Target, the transcriptional regulator MraZ from a Gemmatimonadota bacterium: MSGLLGRHEFQIDAKGRVSLPSAFRRVVSAEPMVLLQWQPTHLELFPCETWTDIQKNLLTHRRAKKDGGAYLRRITASAVEVEPDAHGRIRIPGWLREQAGLGDSVLFIGALDRIELWHPDRFEEQLRTGQEDDDDFAAQIFG

Starting binder, a 63-residue minibinder: SSELWWELYDARAEGDVERALELIEILTERAKARRPESEEERRGANATLIFLEDNRRAVRRRQ

Here is the predicted structure of the unmutated complex.
Amino acid sequence: MSGLLGRHEFQIDAKGRVSLPSAFRRVVSAEPMVLLQWQPTHLELFPCETWTDIQKNLLTHRRAKKDGGAYLRRITASAVEVEPDAHGRIRIPGWLREQAGLGDSVLFIGALDRIELWHPDRFEEQLRTGQEDDDDFAAQIFG
Amino acid sequence: SSELWWELYDARAEGDVERALELIEILTERAKARRPESEEERRGANATLIFLEDNRRAVRRRQ
């Protein structure tokens, strides 16, 4: 899969649907994707191929860590499968939209192997404080 | 609707442990008080409770 890049902003409609940027739709398969909140401030949307690799890694590390089962349950309990409709839109469940602090619009960020969904103002705040959090970025690569 | 969630995340970022724990309790009680009418809503309420417990653990680890 080619790397996901760039930023795009779209409005969420009354049914909780938002266009998946066409630049990203050209890269990802038509298979269902996985939407979840691992970080407090945004959602992550994993293409099928990326999620398959993440699952393999999670299962591999499950036995290596004392808390591996609890970690896996936290991730999978909040995960939602989403599939773009015929018009290329995805639906964000209302509980997840509220929990991630999303408003009437979504800022989509290409993050190489995944897509991040942010409230635009929260993303700008993260950029201003991100230099202080550089050490945390390596830890956040796993997502 | 999202105001309390943003306040929680700000409190965590500022290291305000007492306020963060207070907000987690408020949000937990709200999630427990929901009366879901669909499987999606019930799954969402349960997922939110798990997420809040993870937030609570993270906040306490900073102490």
């Amino acid at each position: 899969m080619s790397g996901l890049l760039g930023r795009h902003e779209f409005q969420i409609d009354a049914k909780g649907r938002v266009s998946l940027p066409s630049a990203f739709r050209r890269v990802v398969s038509a298979e269902p994707m996985v939407l979840l909140q691992w970080q407090p401030t945004h959602l992550e949307l994993f293409p099928c191929e990326t999620w398959t690799d993440i699952q393999k890694n999670l299962l591999t590390h499950r036995r290596a860590k004392k808390d591996g089962g609890a970690y896996l349950r936290r991730i999978t309990a909040s995960a939602v499968e989403v599939e773009p409709d015929a018009h290329g839109r995805i639906r964000i469940p209302g509980w997840l939209r509220e929990q991630a602090g999303l408003g009437d619009s979504v800022l989509f960020i290409g993050a190489l192997d995944r897509i991040e969904l942010w409230h635009p103002d929260r993303f700008e705040e993260q950029l201003r404080t991100g230099q202080e959090d550089d050490d945390d970025f390596a830890a956040q690569i796993f997502g | 609707s999202s105001e309390l969630w943003w306040e929680l995340y700000d409190a965590r970022a500022e290291g305000d442990v007492e306020r963060a724990l207070e907000l987690i309790e408020i949000l937990t009680e709200r999630a427990k008080a929901r009366r879901p009418e669909s499987e999606e809503e019930r799954r969402g309420a349960n997922a939110t409770l798990i997420f809040l417990e993870d937030n609570r653990r993270a906040v306490r680890r900073r102490q």

The site on MraZ combined a loop running from Q37 to T41 with helices bearing R74, W95, E98, Q99 and R122, and a strand bearing R91. The binder met it mainly through its first and third helices. All structures and outcomes below were computed with a predictive model, so real binding may differ.

Round 1 combined W5M, R12L, E40D and T48A. The binder's W5 had rested against target E98 and Q99, R12 had grazed P40, E40 had formed a salt bridge with R91, and T48 had hydrogen-bonded to Q99. Relative to the starting design, the variant was predicted to be a far poorer binder. It could not be placed reliably on the target, and no single edit could be blamed.

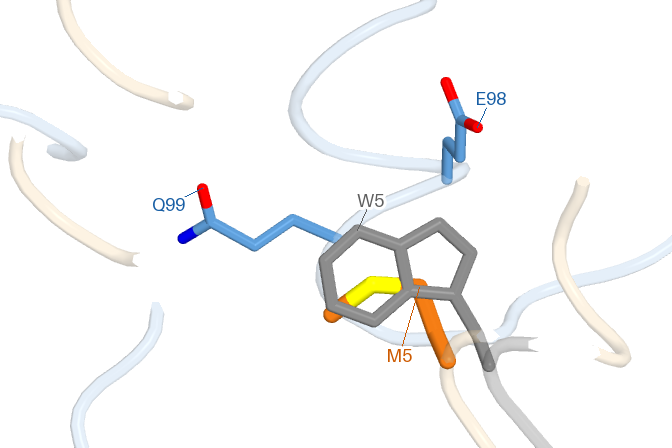
W5M beside target E98 and Q99, with the old side chain in gray, the new one in orange and target residues in blue. Dashes in these pictures mark polar contacts in a single prediction; only those that persist from model to model count as bonds in the text.

Round 2 tried Y9L, D10M, I50R and R57E. Binder Y9 had lain against target P40 and hydrogen-bonded to Q37 and the Q99 backbone, while D10 had paired with R122. Both I50 and R57 had been near target R74. Predicted affinity came out far behind that of the current lead, still the starting design. No dependable pose emerged, perhaps because several polar links were removed at once.

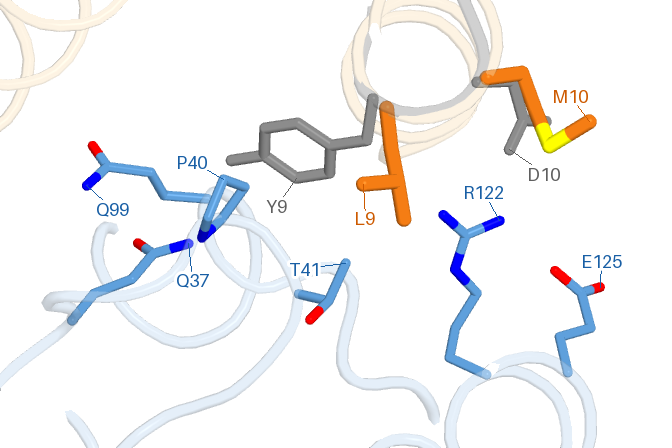
Y9L and D10M, overlaid on the earlier pose, near target Q37, P40, Q99 and R122.

Round 3 introduced Y9H, R34I, E40D and D54N. Besides Y9, these edits replaced three binder residues that had formed salt bridges: R34 with target E98, E40 with R91 and D54 with R74. The set was modelled as strongly affinity-reducing. H9 lay against target T41 without the tyrosine's hydrogen bonds, and N54 hydrogen-bonded to R74. All three bridges were gone, and a new one from binder R30 to E98 apparently could not compensate.

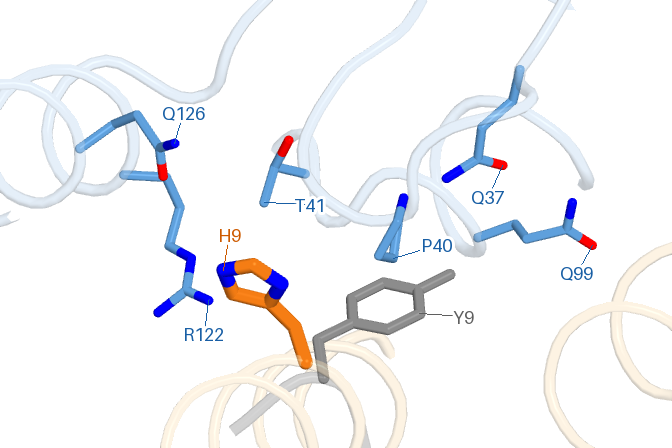
Y9H among target Q37, P40, T41 and Q99.

Round 4 made Y9F alone, removing the hydroxyl from the tyrosine that had bonded to target Q37 and Q99. This gave a poorer predicted binder than the current lead. F9 still touched P40, but both hydrogen bonds disappeared, as did one from binder S2 to the target E98 backbone. A ring in this polar spot probably needed its hydroxyl to justify its bulk.

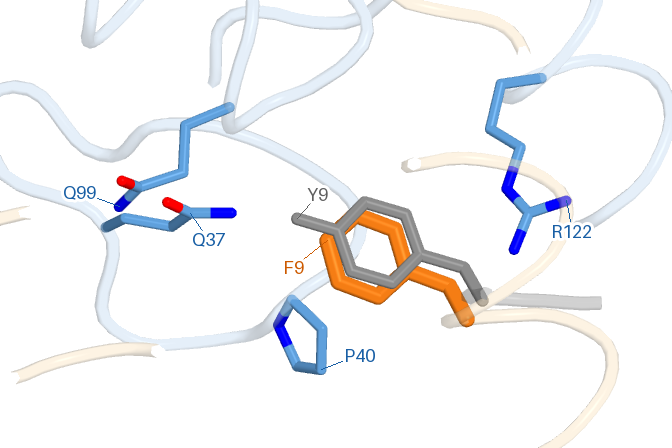
Y9F near target Q37, P40 and Q99.

Round 5 made R12Y, replacing an arginine that had only brushed target P40. The variant's computed affinity came out ahead, and it became the current lead. Y12 settled against F137 and I141 near the target's C-terminus, while binder F51, A58 and V59 also gained contacts with that segment. The aromatic ring likely suited these hydrophobic residues better than a charged side chain had.

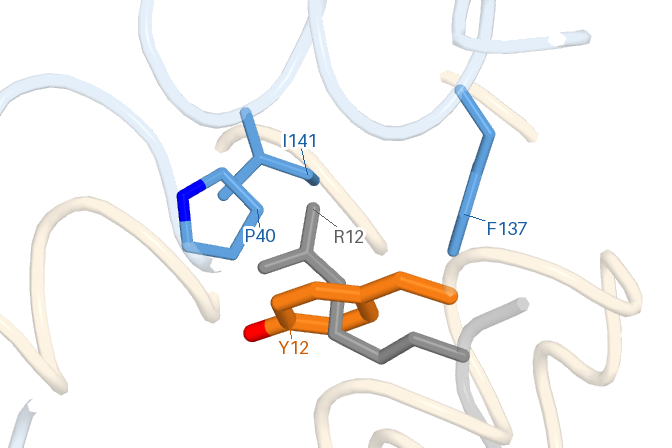
R12Y with target P40, F137 and I141.

Round 6 combined S1D, Y9F and E40Q. The backbone of binder S1 had hydrogen-bonded to target E98, Y9 had held Q37 and Q99, and E40 had paired with R91. Together the edits were predicted to reduce affinity sharply, and the binder's position became uncertain. Losing the R91 charge pair may have compounded the cost already seen for Y9F.

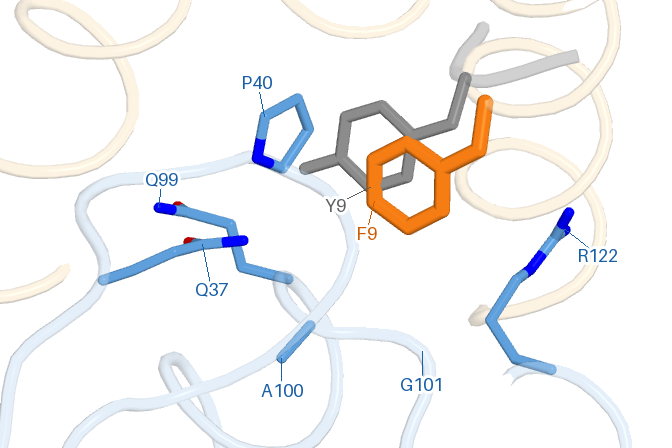
Y9F beside target Q37, P40, Q99 and G101.

Round 7 tried W6R, Y9A and D10S. Binder W6 had contacted target G101 and R122, Y9 had bonded to Q37 and Q99, and D10 had bridged to R122. The result was a better predicted binder, and all three edits entered the current lead.

The pose shifted. R6 kept a hydrogen bond to the target G101 backbone and lay along H119 and R122, A9 fitted against P40, T41 and R122, and S10 hydrogen-bonded to E125. Binder Y12 left F137 and I141 for Q39 and P40. Unlike phenylalanine, alanine may have freed enough room for the helix to reseat, although its contribution was not isolated.

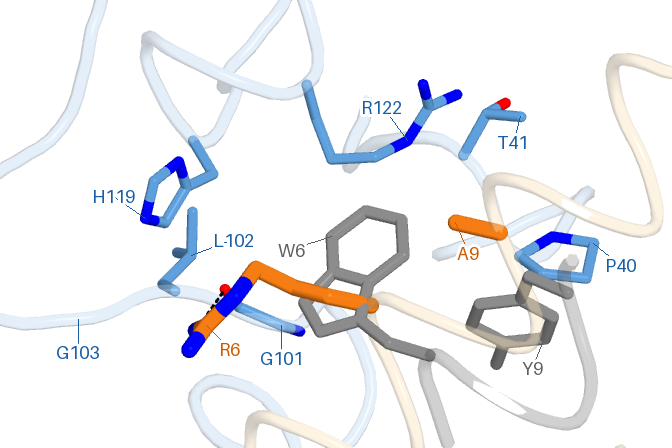
W6R and Y9A near target P40, T41, G101, H119 and R122.

Round 8 introduced S2D, Y12I and F51N. Binder S2 had touched target G101 and bonded to the L102 backbone, Y12 had covered Q39 and P40, and F51 had spanned Q37, Q39, P40 and Q99. Modelled affinity fell far behind the current lead's, with no trustworthy arrangement of the complex. Stripping two aromatic rings from the same target loop was a plausible cause.

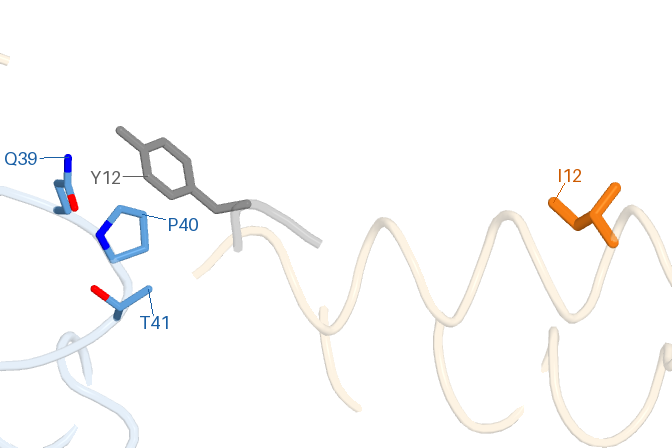
Y12I, overlaid on the earlier pose, beside target Q39, P40 and T41.

Round 9 combined R6S, A13E, E14I and G44L. Binder R6 had engaged target G101, H119 and R122, and E14 had sat near the like-charged E125. A13 had skimmed the surface around R122, and G44 had skimmed W95. The combination was computed to be strongly affinity-reducing. E13 gained a hydrogen bond to the target Q126 backbone and L44 met W95, but S6 scarcely reached the target and I14 made no lasting contact. The binder's S10 and E40 also lost their links to E125 and R91, so the losses probably outweighed the gains.

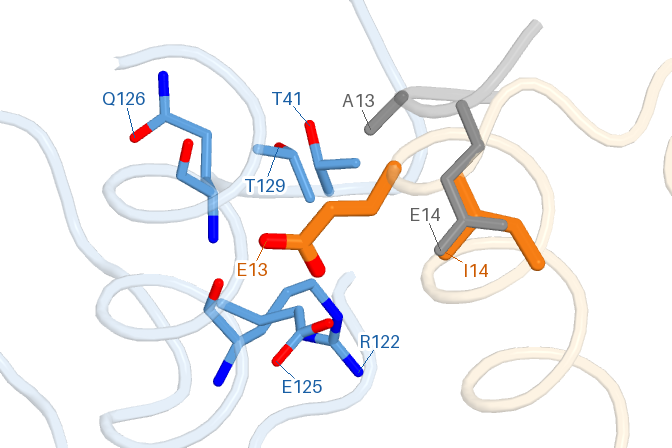
A13E and E14I near target R122, E125, Q126 and T129.

Round 10 made E40R alone, reversing the charge of the binder residue paired with target R91. This produced a far poorer predicted binder than the current lead, and one that could not be docked with confidence. An attraction had presumably become a repulsion. The earlier aspartate and glutamine variants, though mixed with other edits, were consistent with a need for both glutamate's charge and its reach.

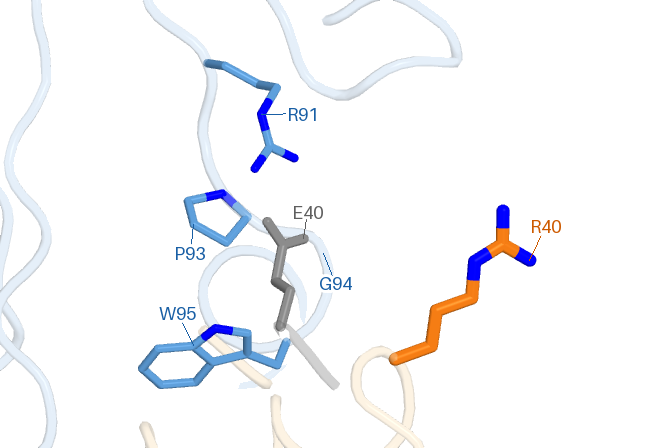
E40R, overlaid on the earlier pose, near target R91 and W95.

Round 11 made A47Y, enlarging a binder residue that had sat against target W95. Expected affinity came out behind the current lead's. Y47 touched target A77, S78 and W95 and hydrogen-bonded to the A77 backbone, while binder R57 came near the like-charged R74. The added contacts did not explain the decline, although that repulsion may have contributed.

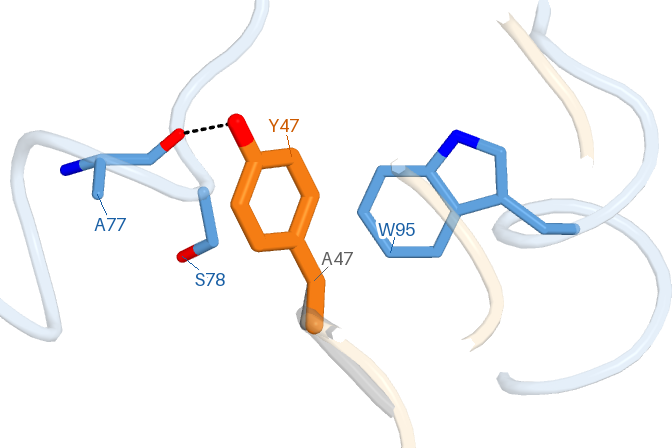
A47Y against target A77, S78 and W95.

Round 12 tried Y12F, T48A and D54Y. Binder Y12 had hydrogen-bonded to target Q39, T48 had bonded to Q99, and D54 had paired with R74. These edits were predicted to lower affinity. F12 retained only P40, A48 hardly reached Q99, and Y54 lay against Y71 and R74. The new aromatic contact seemingly did not repay the loss of three polar interactions.

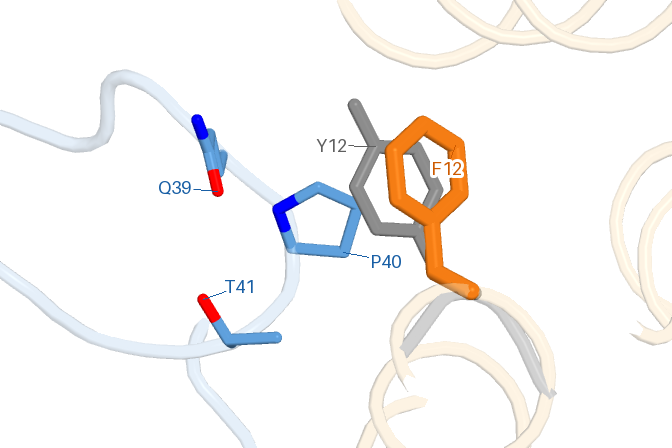
Y12F beside target Q39, P40 and T41.

Round 13 made S2A, at the binder serine that had touched target G101 and bonded to the L102 backbone. The model rated the variant an equivalent binder, and the current lead was kept. A2 retained the G101 contact without the hydrogen bond, suggesting that this bond contributed little.

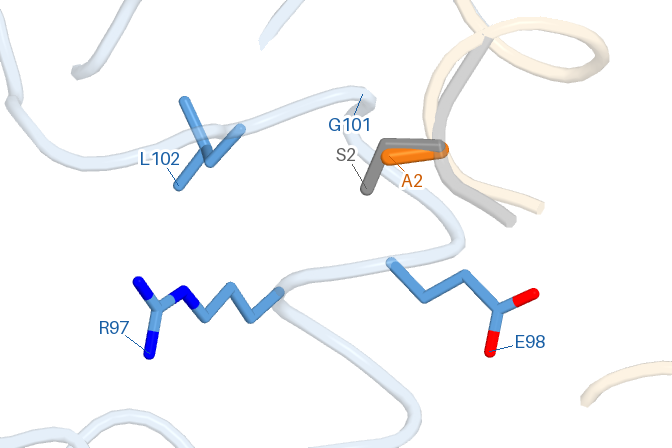
S2A near target E98, G101 and L102.

Round 14 combined F51W, D54T, N55L and A58E. Binder F51 had spanned the target's Q37 loop and Q99, D54 had paired with R74, N55 had touched P40, and A58 had lacked a stable partner. Predicted affinity came out ahead, and all four edits passed into the current lead.

W51 hydrogen-bonded to the target Q37 backbone, as an indole can and a phenyl ring cannot, and also reached R74. T54 hydrogen-bonded to R74, L55 offered P40 a nonpolar surface, and E58 lay against Y71 and took over the R74 salt bridge. Unlike the earlier variants at position 54, this one supplied a replacement charge, which may have helped, but credit belonged to the group.

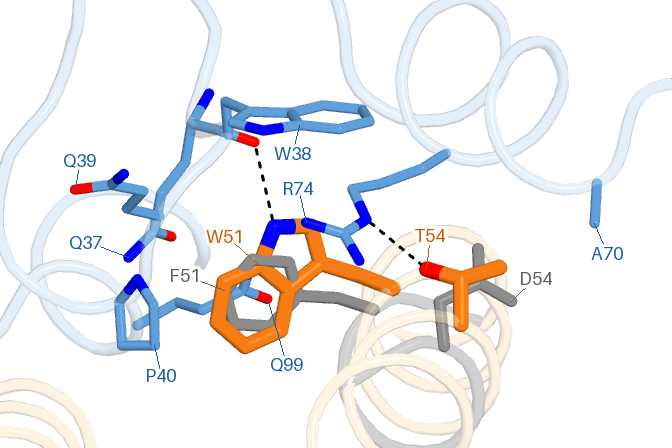
F51W and D54T among target Q37, P40, A70, R74 and Q99.

Round 15 introduced S2G, A9G and R57Q. Binder S2 had contacted target G101 and L102, A9 had fitted against P40 and T41, and R57 had grazed A70. The set was computed to be affinity-neutral and was not carried forward. All three new residues touched the target only lightly. Contacts gained by binder L8 with P40 and W51 with Q39 may have offset the losses.

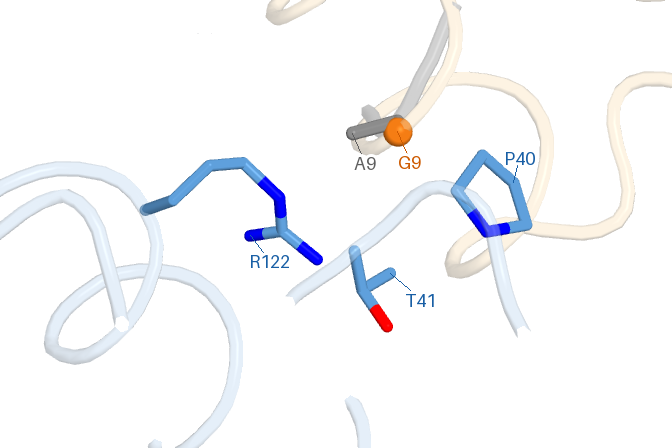
A9G near target P40, T41 and R122.

Round 16 made R34L, in a binder loop where the arginine by then only brushed target E98. Relative to the current lead, this gave an equivalent predicted binder, and it was not retained. L34 had no persistent target contact, so there had probably been little to lose.

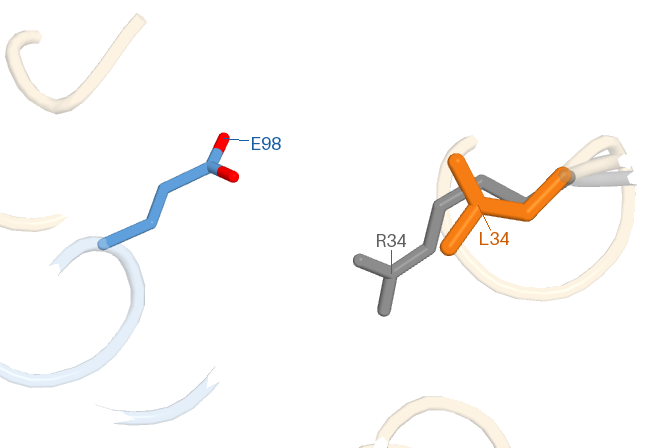
R34L near target E98.

The best design overall came from round 14 and carried W6R, Y9A, D10S, R12Y, F51W, D54T, N55L and A58E. It had a confidently modelled interface and was predicted to bind far better than the starting design.

Its sequence was: SSELWRELASAYAEGDVERALELIEILTERAKARRPESEEERRGANATLIWLETLRREVRRRQ

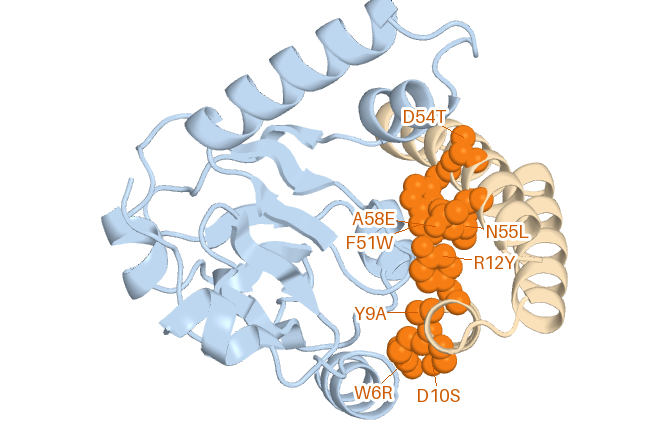
The final complex, with the target in pale blue, the binder in pale orange and side chains that differ from the start as orange spheres.

For this target, the predictions favored surrounding the loop at P40 with tyrosine at binder position 12, tryptophan at 51, leucine at 55 and a small residue at 9. They favored glutamate at 40 facing target R91, and threonine at 54 with glutamate at 58 facing R74. Binder W5 and T48 against target Q99, R6 along G101 and H119, and S10 at E125 completed the interface, although none was tested alone. Position 2 accepted other small residues, and position 34 accepted leucine. The predictions argued against a positive charge opposite R91, a bulky tyrosine at 47, phenylalanine at 9, and combinations that stripped the aromatic rings from the P40 loop or removed several polar links without replacing them.